# Designing a minibinder against a Pseudomarimonas arenosa ACT domain-containing protein

Target, the ACT domain-containing protein (possibly one domain of it): MLQALNPRLHPGCYVYACLTPEQAEQAGQHYQPLASFRETEAVTWIVPRTDAERHRWRAEFPCAWIQLDVHSALHAVGLTAAIATALAEHKLSCNIVAAYHHDHLFVPEEQAQQALRILKALQASQRAID

Starting binder: GIDLESLISDKDGNVIELPVMKGGKLIRRFFIQAKKLSDKEKVEVYEKIKKKYGKDAEFFAFSEKKDEFVRVKNKEEMLKVLNQ

Backbone model:
């Protein structure tokens, strides 16, 4: 529910790293990424930028991690669309990850504060519906 | 003077516009934080929005004390909230 978004900006900068399956298997013996998604072309890891630099992983999209307090409802209708629409109307891109407990957003690093304020505005707007 | 469209496009988020449908009519909600603007400029922003949309505009101001946007009924209340 948008009334309970309560967005929280995590410290630090993150990136989307692109690892071969072999790289991910080797690195995974001693490292756990924030998020991992296996594709046909490669394995995507979301990791702190400093870790990607240290390990020399190919990476793109310097971003901020915003967590939403609202519990993820994998069957929920309209929540993701409302968030994405509000950000898009202000020309912000975002990547929404629906995890087991919470939804998460990854937004361009330089747009983190603007994104946070848009989410707070969206929440306030929903709470003000008479 | 103040360029309203520039402020909405502003990466600092000085003015955020969100649409809402109420009773089949489009209402535009404006969320103002405008910290880097003088009180005169904040009032100018409010007045330009009010001139353009009239009663179809609703206003919110960011309360640093509450860390949230709160609804405001007029420019005096907006300034009070923004300057807390």

Every structure and binding effect described here was computed, and none was measured.

## The strands facing the target's last helix

Round 1 made the swap I16K, and the predicted interface was far less stable. In the binder's first strand, I16 had rested against target R117, I118 and A121; with lysine, the complex could not be modelled reliably. A positive charge probably suited neither this largely nonpolar patch nor the nearby arginine.

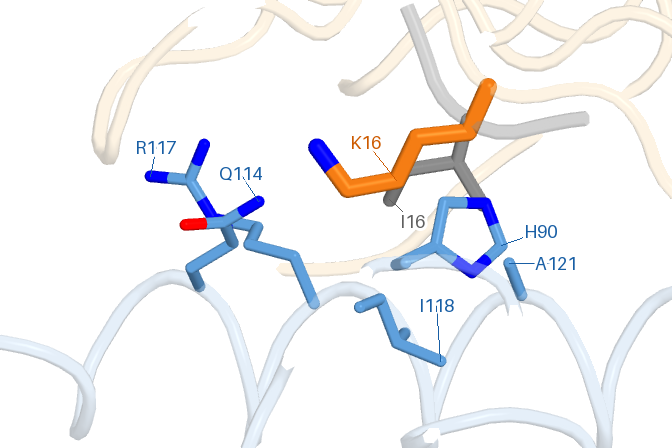
The I16K swap near target H90, Q114, R117, I118 and A121, with the old side chain gray, the new one orange and target residues blue. These views use one predicted model apiece and draw its polar contacts as dashes; the text goes by what most predictions agree on, which may be fewer bonds.

Round 2 combined L18I, D67S and F69W, and predicted affinity fell far below that of the starting design. Binder L18 had nestled among target A86, A121 and L122. On the fourth strand, D67 had formed a salt bridge with target K120, and F69 had covered K120 and A121. Serine gave up the charge while the other swaps reshaped nonpolar contacts, but no dependable binding mode emerged to show which mattered.

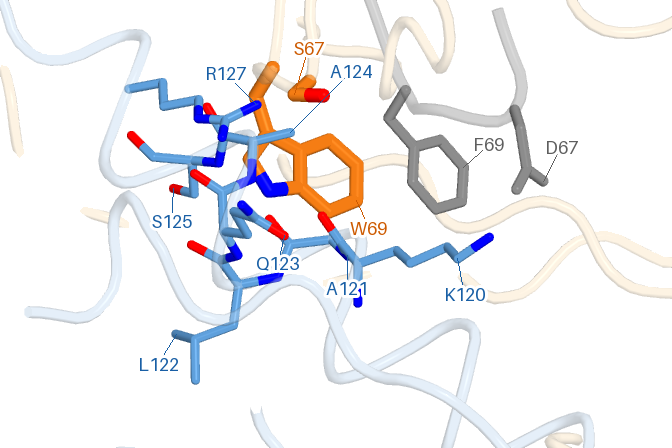
F69W and D67S, laid onto the earlier design's pose, near target K120, A121, A124 and R127.

Round 3 tried E17L, F60L, D67Y and E68Y, and the computed verdict was a severely impaired binder. Binder E17 had made a backbone hydrogen bond to target H90, F60 had lain over target A124 and A128, and D67 and E68 had paired with target K120 and R127. The variant's placement was uncertain. Losing both salt bridges was a plausible cost, though inseparable from the other changes.

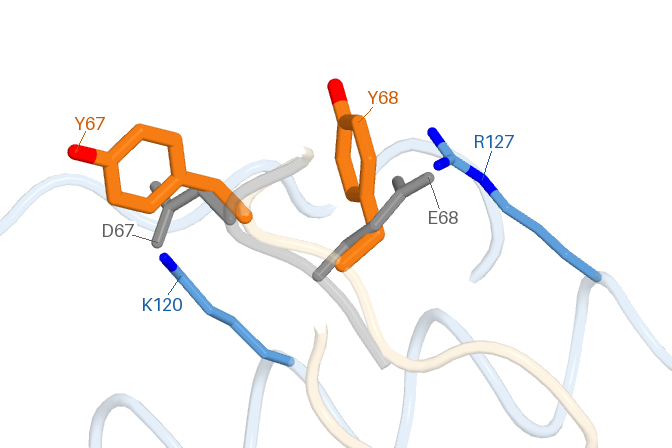
E68Y and D67Y, laid onto the earlier design's pose, with target K120 and R127.

In round 4, F62Y left predicted binding about the same. Both rings leaned on target R117 from the binder's third strand, so the added hydroxyl apparently contributed little. The starting sequence remained the best design so far.

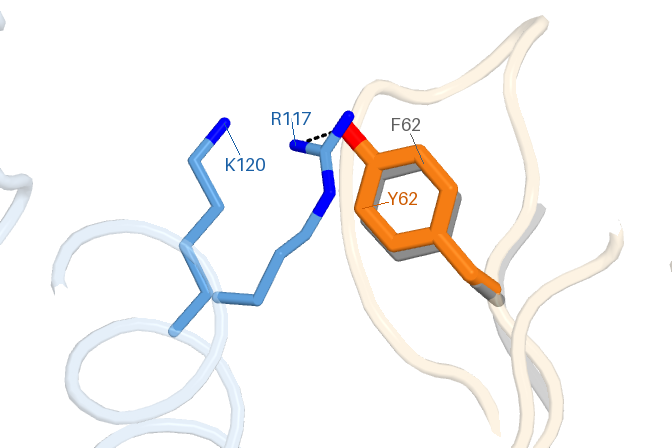
F62Y beside target R117 and K120.

## The end of the helix and its alanine face

In round 5, the V20F variant behaved as an improved binder in the predictions. Valine, on the binder's first strand, had only grazed target S125, whereas phenylalanine reached I129 just beyond the helix. The larger side chain probably helped by burying more nonpolar surface. V20F was carried forward.

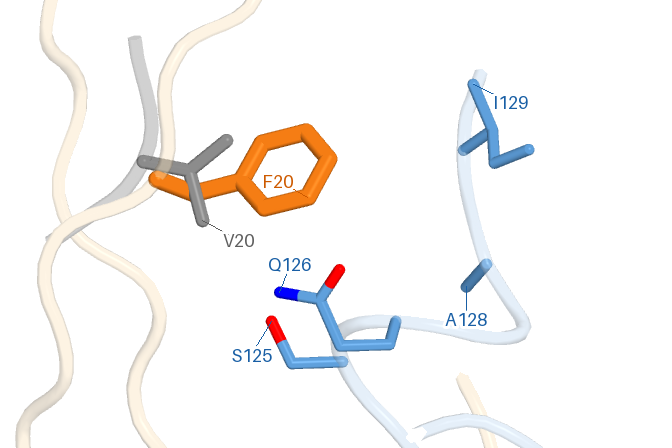
V20F near target S125, Q126, A128 and I129.

After F69H in round 6, the modelled interface was less stable than in the best design so far. Binder F69 had pressed against target R117, K120 and A121, but histidine merely brushed A121 and A124. Contacts appeared elsewhere with target H90 and R117, while binder F62 lost R117 and binder R29 lost its hydrogen bond to target A128. The smaller, more polar ring seemed a poor cover for alanine and the hydrocarbon stems of arginine and lysine.

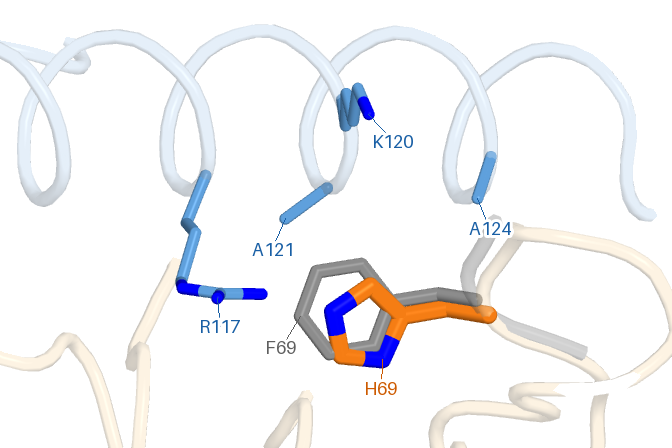
F69H with target R117, K120, A121 and A124.

Round 7 introduced I16Y, F60D, E68P and F69W, and computed affinity dropped sharply. The old binder residues had supplied three nonpolar contacts along the helix and the salt bridge to target R127; the new ones yielded no trustworthy complex. Aspartate facing alanines, proline in a strand and crowding by larger rings were all possible causes.

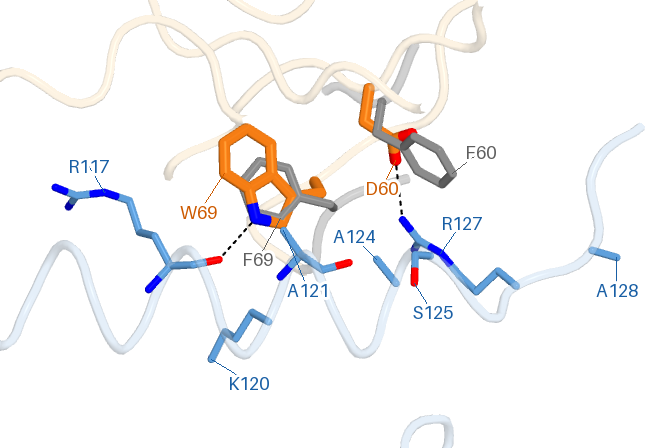
F69W and F60D along the target stretch from R117 to A128.

Round 8 tested F31M, and the predicted verdict was an impaired binder. On the binder's second strand, F31 had spanned target A121 and S125, while methionine kept only A121. Binder I16 gained contact with target H90, but the E17–H90, R29–S125 and E68–R127 links from binder to target disappeared. The rigid ring may have helped seat the whole sheet.

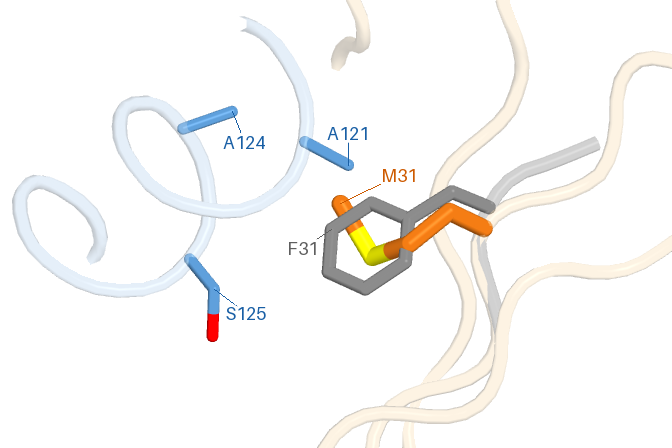
F31M facing target A121, A124 and S125.

## The loops and the edges of the sheet

In round 9, D10R, K11Y, K35L and F62W together strengthened predicted binding. Binder D10 and K11 had skimmed target Q114, and K35 had placed a like charge near target R117; none of their replacements held a steady contact. W62 kept target R117 and also reached K120, while binder I16 gained target H90 and Q33 a hydrogen bond to target Q114. The broader ring or reduced repulsion could have helped, but neither was isolated. All four swaps entered the best design so far.

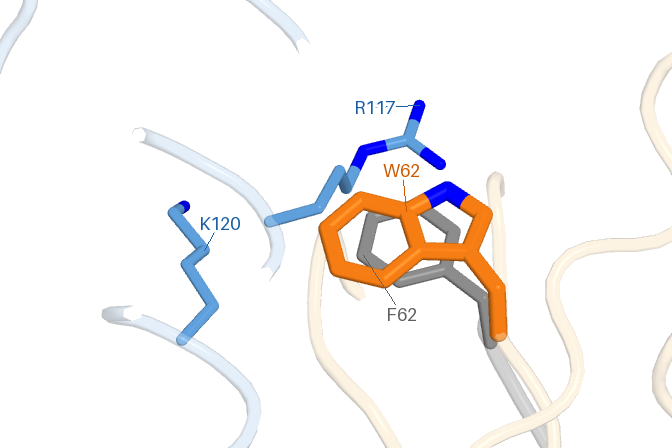
F62W against target R117 and K120.

In round 10, the variant with K22I, R29F and Q33Y behaved as a much weaker binder in the model. Binder position 22 shifted its contact from target D130 to I129. R29 had hydrogen-bonded to target S125 and to the backbone of S125 and A128, whereas F29 only lay against these residues and I129. Y33 still touched target R117 but lacked glutamine's hydrogen bonds to Q114 and R117, and binder W62 lost R117. Added nonpolar contact apparently did not repay the lost polar ones.

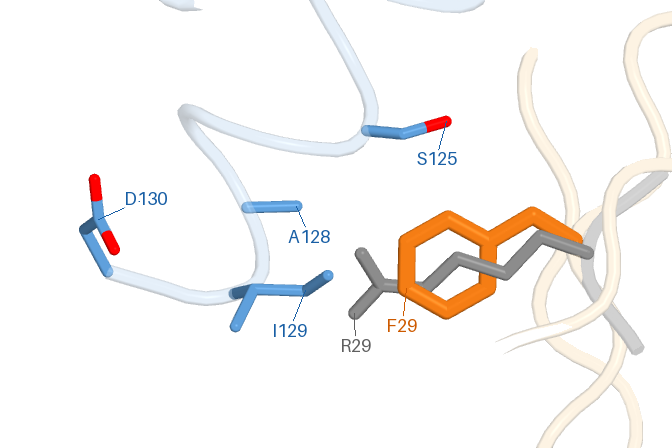
R29F near target S125, A128, I129 and D130.

With F20Y, R29I, F69L and R71D in round 11, the interface was predicted to be much less stable. The swaps altered the binder's rings on target I129 and on R117, K120 and A121. They also removed R29's hydrogen-bonding group and replaced R71, which had bonded to the backbone of target D130, with a possibly repelling acid. No reliable structure was available to separate these effects.

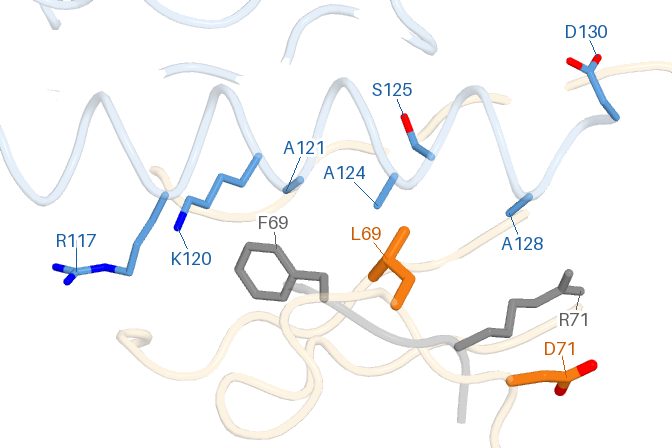
F69L and R71D near target R117, K120, A121 and D130.

Round 12 made E17N, F20M and F60M, and expected affinity decreased greatly. Binder E17 had bonded to target H90 through backbone, and the phenylalanines had covered target I129, A124 and A128. The variant could not be placed with confidence. Flexible methionines may have replaced the flat rings poorly, although E17N could also have contributed.

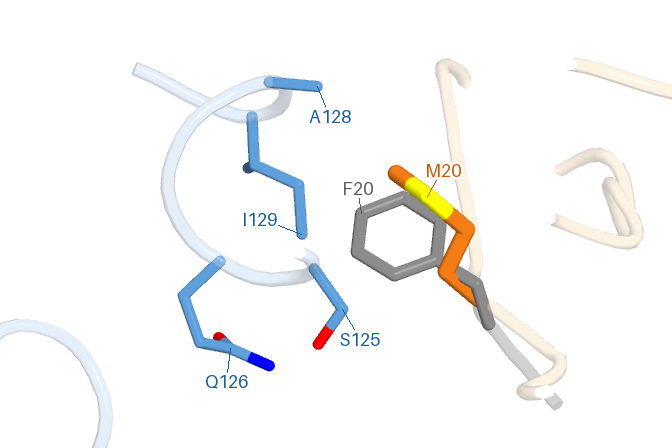
F20M near target S125, Q126, A128 and I129.

Round 13 brought F20N, K22R, F31W and L35N, and the computed verdict was a badly impaired binder. Binder F20, K22 and F31 had contacted target I129, D130 and the A121/S125 pair, respectively, while L35 had no lasting partner. With no credible complex to inspect, a polar amide beside I129 and an oversized ring at 31 remained only suspects.

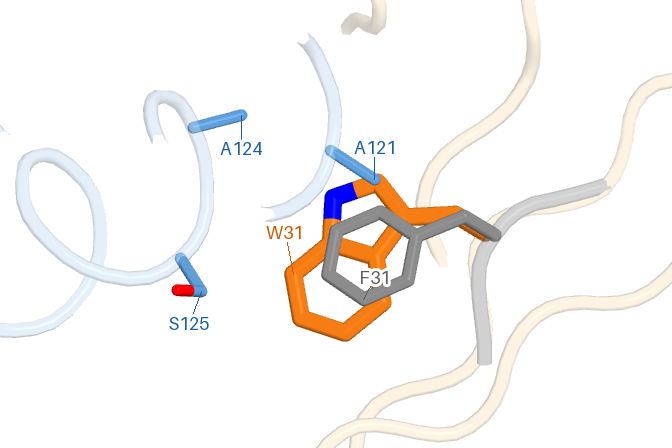
F31W facing target A121, A124 and S125.

In round 14, R10D, Q33A and L35K boosted predicted binding. Two of these loop swaps restored starting residues: binder D10 made a backbone hydrogen bond to target Q114 where arginine had no steady contact, and K35, like leucine, had none. A33 gave up glutamine's hydrogen bonds but still touched target R117. Binder Y11 now lay against target E110 and Q111 and bonded backbone to backbone with Q114. A better seated loop was a plausible explanation, though no single swap could be credited. All three were kept.

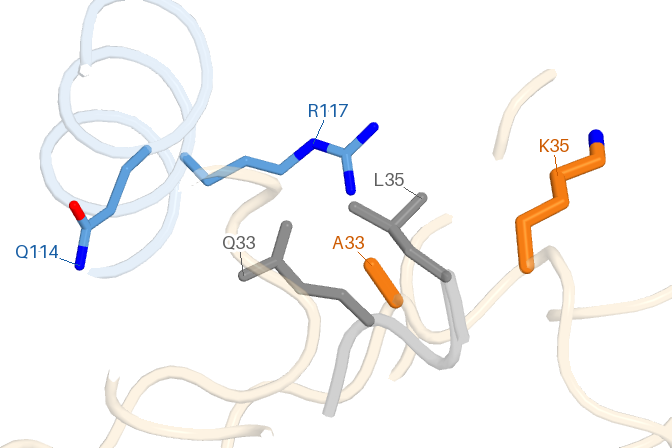
Q33A and L35K near target Q114 and R117.

## The nonpolar pocket and its surroundings

In round 15, L18F behaved as a greatly compromised binder in the predictions. Phenylalanine retained leucine's contacts with target A86, A121 and L122 and added H90, so the contacts alone did not explain the drop. The ring may have been too bulky for this pocket.

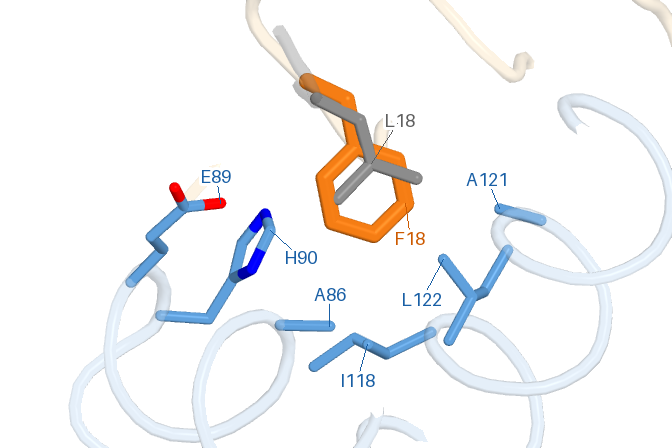
L18F among target A86, E89, H90, I118, A121 and L122.

After Y11G, A33N and F60Y in round 16, the predicted interface was far less stable. Binder G11 lost tyrosine's contacts with target E110 and Q111 and only grazed Q114, and neighbouring D10 lost its hydrogen bond. N33 and Y60 kept their predecessors' target partners, R117 and A124/A128, but binder R29 let go of target A128 while settling against S125. Flexible glycine may have loosened the loop, though it was not tested alone.

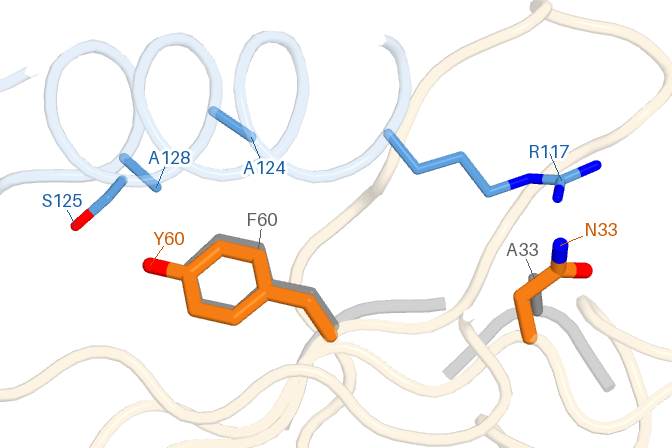
F60Y and A33N with target R117, A124, S125 and A128.

## What the target wants from a binder

The best design overall came from round 14. It carried K11Y, V20F, Q33A and F62W, and was predicted to bind far better than the start, with a confidently modelled interface.

Final binder: GIDLESLISDYDGNVIELPFMKGGKLIRRFFIAAKKLSDKEKVEVYEKIKKKYGKDAEFFAWSEKKDEFVRVKNKEEMLKVLNQ

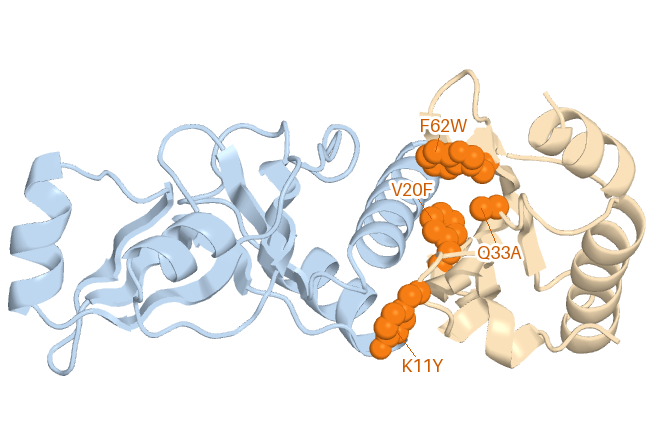
The final complex, with the target pale blue, the binder pale orange and side chains that differ from the start as orange spheres.

The predictions favor a close-fitting nonpolar surface over the target's last helix. Single swaps gave the clearest evidence: binder I16 against target R117, I118 and A121, L18 in the A86/A121/L122 pocket, F31 over A121 and S125, F69 over R117, K120 and A121, and F20 reaching I129.

With less direct support, they also favor binder F60 over target A124 and A128, an aromatic ring at 62 against target R117, and the D10/Y11 loop beside target E110, Q111 and Q114, with alanine sufficing at 33. Polar partners complete the rim: binder R29 for the helix end, acidic D67 and E68 for target K120 and R127, and a backbone hydrogen bond from E17 to target H90.

The predictions argue against lysine at binder position 16, a bulky ring at 18, and smaller or more flexible substitutes for the rings at 31 and 69. They also suggest caution in trading the rim's salt bridges or R29's hydrogen bonds for nonpolar contact, although those trades were only tried alongside other swaps.